The site on this putative pterin-4-alpha-carbinolamine dehydratase posed a mixed chemical problem: a binder had to satisfy the backbone hydrogen-bonding groups of an exposed strand while fitting a neighboring helical surface of aromatic, aliphatic and polar side chains. Binding was never measured, and all structures and outcomes here were computed predictions.

Target sequence: MNPLLTQKCKPLEGGQPMGPSEIEAHLRQSDGWTLKDGAIEKTYTFRNYHETMAFVNALAWIAHAEDHHPDLLVKYSSCQVRFNTHSVGGISINDFICAAKADALLG

Starting minibinder: GEFFFDFEDEDFEEQLERLERFYEKVERFMRRNSKKHGDGDYPEFYIKFDPDKNEVTIKISTPDGDNYTIKMSTSVFFAVERKRLRRALRR

A model of the two together, with the target as the first chain:
Amino acid sequence: MNPLLTQKCKPLEGGQPMGPSEIEAHLRQSDGWTLKDGAIEKTYTFRNYHETMAFVNALAWIAHAEDHHPDLLVKYSSCQVRFNTHSVGGISINDFICAAKADALLG
Amino acid sequence: GEFFFDFEDEDFEEQLERLERFYEKVERFMRRNSKKHGDGDYPEFYIKFDPDKNEVTIKISTPDGDNYTIKMSTSVFFAVERKRLRRALRR
């Protein structure tokens, strides 16, 4: 079990973004997630639009519950998910918490 | 074509109904095209949350070249998604 699954996103006022070595360490534990253009991102693939939208709806509710929202690019059979943390101007632990919860939707 | 919908106004319930009807049109389009498809035959969605403004922007590109930009409050977005989730669970 990924230990981030039991954690909650928290406001990070006055915080600093993660440095590159910390990001890399978390990425090694986060299959399929990569750092690109200031966000961590992963593209999930599905068999059809129904499965794609079911994932999108479930992820949206996780983001709502955590008060931490991704950018989404949704196509017929895929969804690209991007997380970053605007309040710190980079990547934070909240991005990896939400990435772990997104992965857990698919089990 | 280019189309813009800004759902900010005082009539929260009317915004919900307009957005639901829009999603129903997109779903109907997808059902009509579900049996034979290449990558270019379906709408693509870009969903962006603005945490400072409590806003959601949805950009939709259709295969026939139309582009929609829909802006709404986060509360309207999740009210619609809650209704869609409840409908899916009843099936």
């Amino acid at each position: 079990m990924n230990p981030l699954l039991t954690q909650k996103c928290k406001p990070l006022e006055g915080g600093q973004p993660m440095g590159p070595s910390e990001i890399e360490a978390h990425l090694r534990q986060s299959d399929g997630w990569t750092l690109k253009d200031g966000a961590i991102e992963k593209t999930y693939t599905f068999r059809n639009y129904h499965e794609t939208m079911a994932f999108v709806n479930a992820l949206a509710w996780i983001a709502h519950a955590e008060d931490h929202h991704p950018d989404l690019l949704v196509k017929y059979s895929s969804c690209q998910v991007r997380f970053n943390t605007h309040s710190v101007g980079g990547i934070s632990i909240n991005d990896f918490i939400c990435a772990a919860k997104a992965d857990a939707l698919l089990g | 074509g280019e189309f813009f919908f800004d759902f900010e106004d005082e009539d929260f319930e009317e915004q919900l109904e307009r957005l639901e009807r829009f999603y129903e049109k997109v779903e109907r389009f997808m059902r009509r095209n579900s049996k034979k498809h290449g990558d270019g035959d379906y709408p693509e969605f870009y969903i962006k949350f603005d945490p400072d403004k409590n806003e959601v922007t949805i950009k939709i590109s259709t295969p026939d070249g139309d582009n929609y930009t829909i802006k709404m409050s986060t509360s309207v977005f999740f009210a619609v998604e809650r209704k869609r989730l409840r409908r899916a669970l009843r099936r």

The 91-residue starting design, which served as the first lead, paired its second strand with the target through backbone hydrogen bonds from F45 to target V74 and from I47 to target L72. Its first helix met target Y49, and its second helix met target A60, W61 and H64. All mutations were in the binder.

## Variant 1: F49A and R84L

F49A with R84L was predicted to be harmful. F49 had rested against target H69, while R84 only grazed target M53 and N57. The variant could not be placed reliably on the target. Removing the aromatic ring may have contributed, but the two effects were not separated.

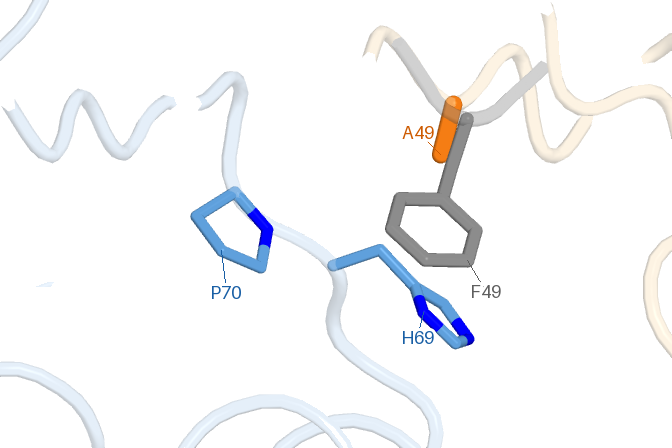
F49A is shown with target H69 and P70, the old side chain in gray, the new in orange and target residues in blue. These views use one predicted model apiece and draw its polar contacts as dashes; only those that persist from model to model count as bonds in the text.

## Variant 2: I47A and K48A

Combining I47A and K48A caused a large predicted loss. I47 had packed against target L72, and K48 had formed a salt bridge with target D71. No dependable binding arrangement emerged. Because alanine can still make backbone hydrogen bonds, the result suggested that strand pairing needed side-chain support.

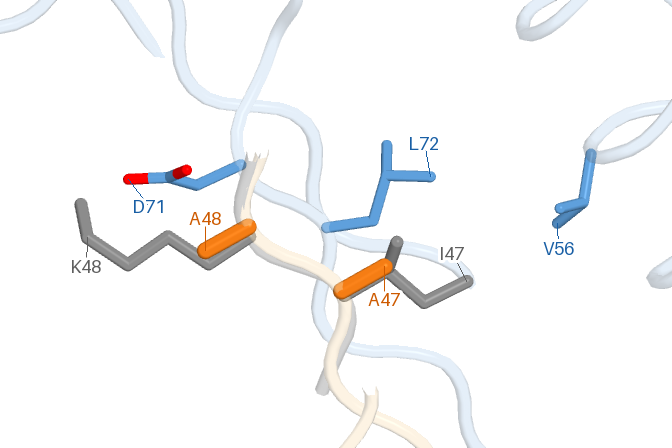
I47A and K48A are shown with target V56, D71 and L72.

## Variant 3: Y42S and F45N

The Y42S and F45N pair was predicted to be very harmful. Y42 had contacted target Y76, and F45 had lain against target Y49 and V74. With both rings replaced by small polar groups, the binder's position became uncertain, plausibly because less nonpolar surface could be buried.

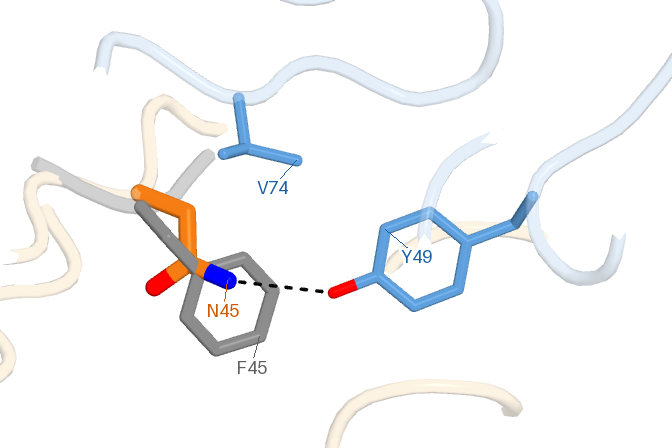
F45N is shown beside target Y49 and V74.

## Variant 4: I70V and E81A

I70V with E81A gave a large predicted gain, and this variant became the current lead. Position 70, in the fourth strand, had no stable target contact before or after. In the second helix, E81 had only brushed target N57 and W61, whereas A81 packed against N57. New contacts also joined V26 to target Y49, F77 to target A60 and L85 to target A58. A small, helix-favoring side chain may have let the helix settle closer, although I70V could also have contributed.

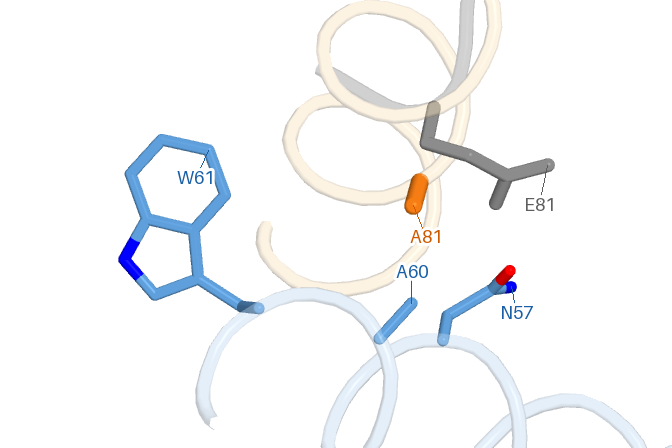
E81A is shown with target N57, A60 and W61.

## Variant 5: F45K

On its own, F45K produced a large predicted loss. Lysine retained the backbone hydrogen bond with target V74 and added a hydrogen bond to target Y49, but gave up packing against V74. The polar contact apparently could not replace the hydrophobic ring.

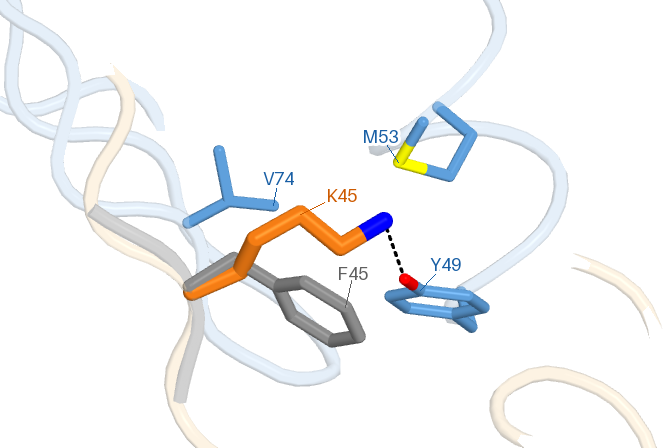
F45K is shown among target Y49, M53 and V74.

## Variant 6: K48Q and A81F

K48Q and A81F together were predicted to be strongly harmful. Q48 still touched target D71 but could not form the salt bridge. F81 reached target W61 as well as N57, while the contacts recently gained by binder V26, F77 and L85 disappeared. The bulky ring may have propped the helix away, though the lost charge was another possible cause.

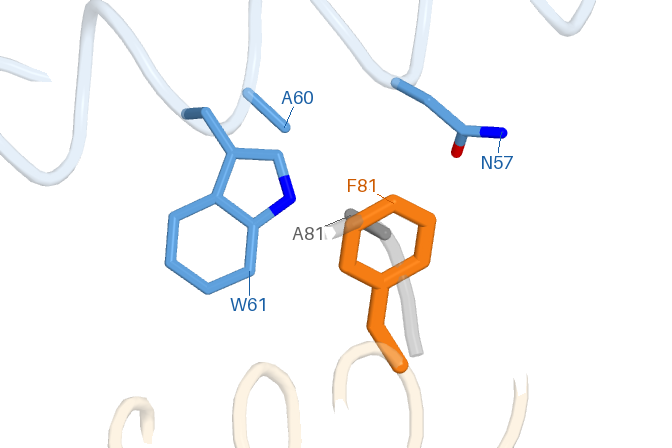
A81F is shown against target N57, A60 and W61.

## Variant 7: I47L and R91N

A large predicted loss followed I47L with R91N. L47 preserved both the backbone hydrogen bond and the packing with target L72, and position 91 made no lasting target contact in either form. The contacts did not explain the result.

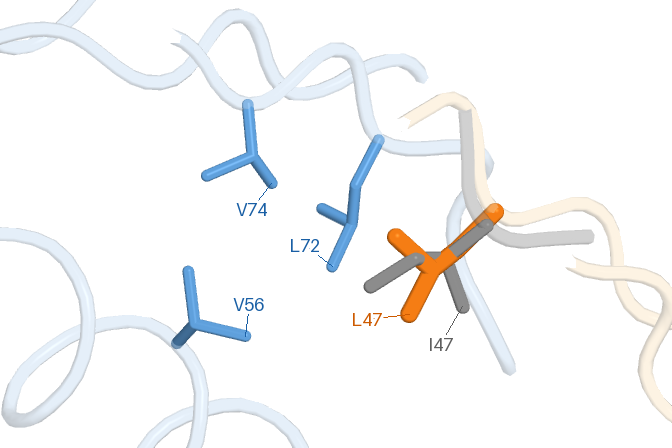
I47L is shown with target V56, L72 and V74.

## Variant 8: E27Y and A81G

E27Y with A81G was predicted to be very harmful. In the current lead, E27 lay against target Y49 and A81 against target N57; the variant yielded no reliable complex. Glycine removes alanine's methyl group and tends to destabilize helices, while tyrosine may have crowded the first helix's interface. Either could have been responsible.

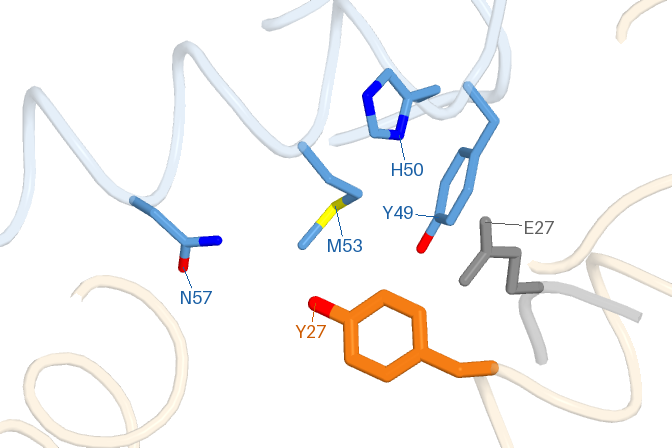
E27Y is shown with target Y49, H50, M53 and N57.

## Variant 9: Y42H and E44R

Y42H and E44R were predicted to be harmless together, but offered no clear gain and were not kept. H42 maintained the contact with target Y76. R44 still packed against target K75, although the former salt bridge became a close pairing of positive charges. That bridge therefore appeared dispensable.

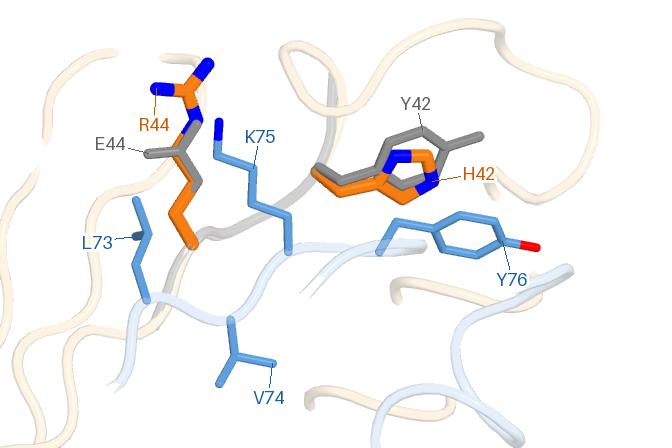
E44R and Y42H are shown along target L73, V74, K75 and Y76.

## Variant 10: E8T and S34Y

E8T with S34Y brought a predicted gain, and both mutations entered the current lead. Loop position 8 had no consistent target contact. Y34, like the serine before it, touched target Y76, perhaps offering a broader surface with its ring, though its effect was not isolated. Elsewhere, F45 gained contact with target M53, and V26 left target Y49. E44 shifted from target K75 to L73, losing its salt bridge.

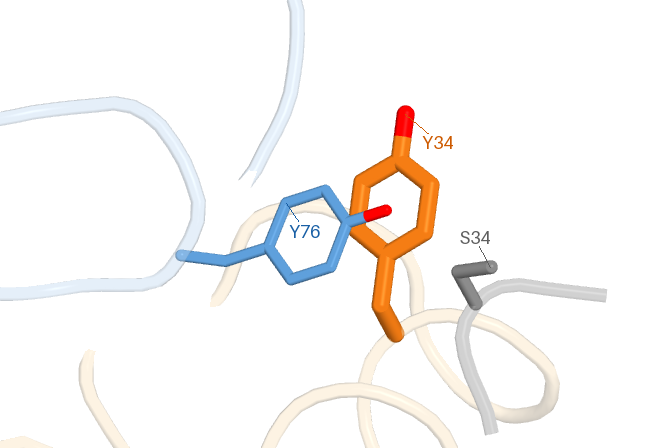
S34Y is shown beside target Y76.

## Variant 11: R84S

The single mutation R84S was predicted to be harmful. Arginine and serine each made only marginal contact with target N57, so the contacts left the loss unexplained. Serine's lower helix propensity was one possible cause.

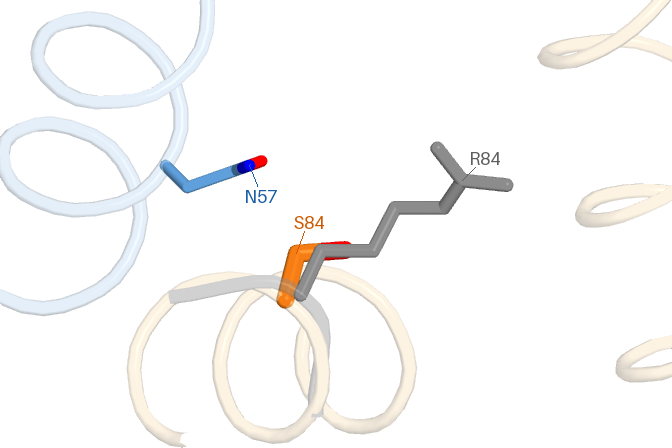
R84S is shown near target N57.

## Variant 12: I47R and F78W

Introducing I47R and F78W led to a large predicted loss. I47 had paired with target L72, and F78 had sat against target A60 and H64. The variant's placement was unresolved. A charge at a hydrophobic strand position, a larger ring against the target helix, or both may have spoiled the fit.

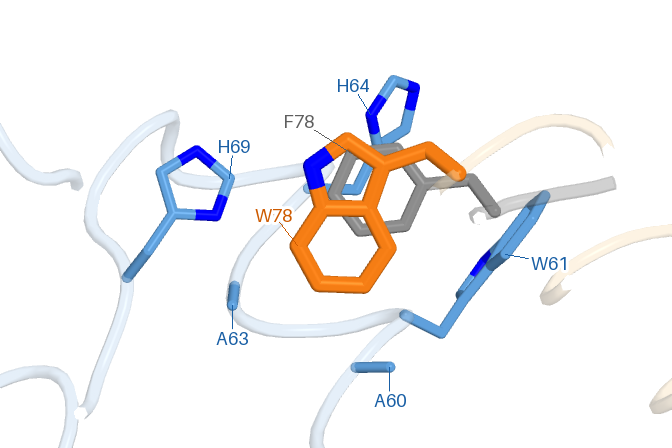
F78W is shown with target A60, W61, A63, H64 and H69.

## Variant 13: R31E

R31E was predicted to be helpful and joined the current lead. Whereas arginine had scarcely reached target Y76, glutamate packed against it and formed a hydrogen bond, consistent with a carboxylate accepting from the tyrosine hydroxyl. E27 also gained a hydrogen bond to target H50, and E44 regained contact with target K75, while F49 lost contact with target P70. Better polar anchoring of the first helix probably accounted for the gain.

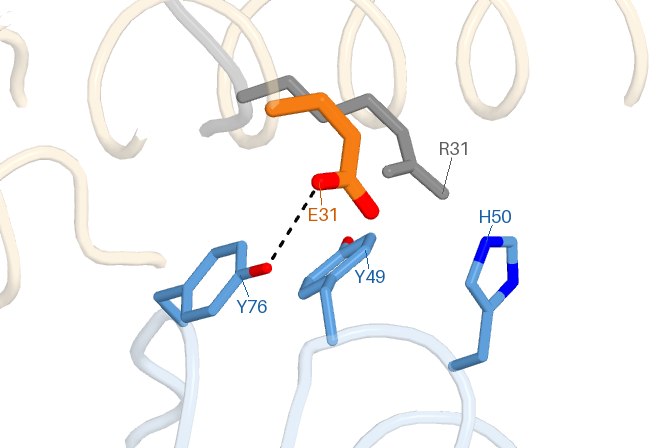
R31E is shown with target Y49, H50 and Y76.

## Variant 14: G40P and T57S

G40P with T57S left the prediction essentially unchanged, and neither was retained. G40 had skimmed target K75, whereas P40 made a backbone hydrogen bond with target Y76. Binder position 57 had no persistent target contact. F49 recovered its contact with target P70, but hydrogen bonds from E27 to target H50 and D39 to target S77 vanished, possibly offsetting the additions.

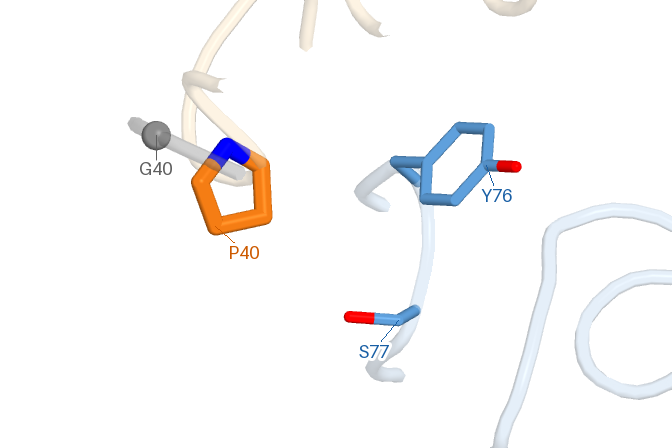
G40P is shown beside target Y76 and S77.

## Variant 15: M30V and F45I

M30V and F45I resulted in a predicted loss. V30 kept methionine's contacts with target Y49 and Y76. I45 held the backbone hydrogen bond but lacked phenylalanine's packing against target Y49, M53 and V74. E31 and D39 also disengaged from target Y76 and S77, respectively, while V26 reached target Y49 and F78 reached target H69. This fitted a preference for phenylalanine at position 45, without excluding a cost from M30V.

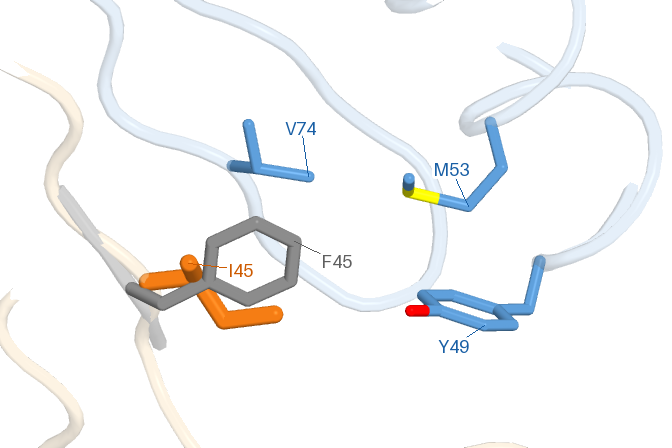
F45I is shown among target Y49, M53 and V74.

## Variant 16: P43V

P43V was predicted to be harmful. Both residues made only glancing contact with target V74 and K75. E44 regained its salt bridge with target K75, but the hydrogen bonds from E27 to target H50 and D39 to target S77 were lost. Proline's restricted backbone may have held the loop in a useful shape.

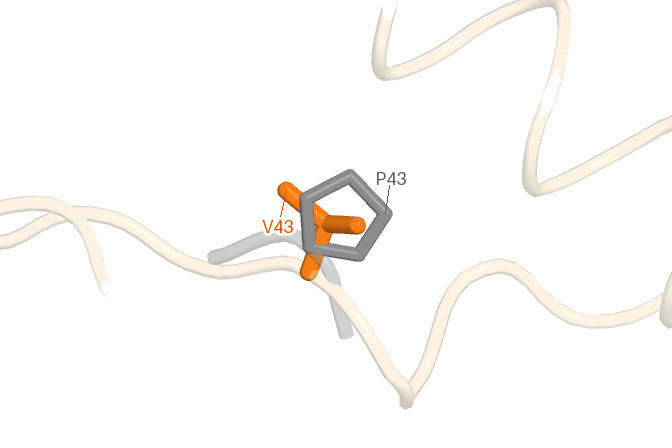
P43V is shown with no target residue close enough to draw.

## The best design and the target's preferences

The best design was variant 13, which carried E8T, R31E, S34Y, I70V and E81A and represented a large predicted gain over the start.

Final sequence: GEFFFDFTDEDFEEQLERLERFYEKVERFMERNYKKHGDGDYPEFYIKFDPDKNEVTIKISTPDGDNYTVKMSTSVFFAVARKRLRRALRR

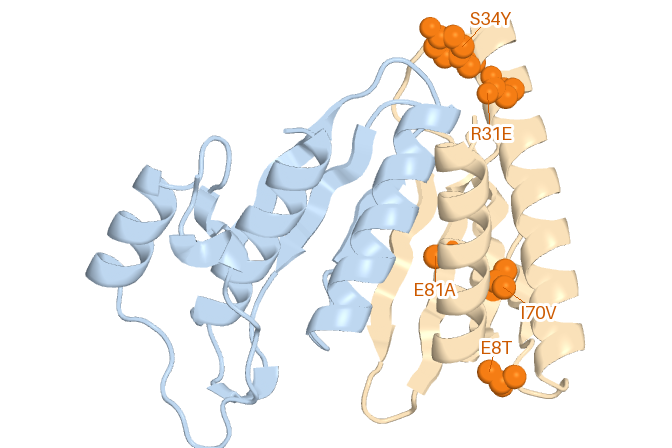
The final complex is shown with the target in pale blue, the binder in pale orange and side chains that differ from the start as orange spheres.

The predictions favored a binder strand paired with target L72 and V74 and supported by fitted side chains. The clearest preference was for phenylalanine at position 45, against target Y49, M53 and V74. Paired mutations suggested, less directly, keeping I47 on target L72, the positive K48 opposite target D71 and the aromatic F49 on target H69.

In the second helix, the favored arrangement placed a small alanine at 81 against target N57 and F78 across target A60, W61 and H64, with R84 retained. In the first helix, it placed glutamate at 31 to hydrogen-bond with target Y76, alongside packing from M30 and Y34. The predictions disfavored polar or aliphatic replacements for F45 and valine in place of the loop's P43. Variants that replaced I47, or put glycine or a bulky ring at 81, also fared poorly, although each carried a second mutation.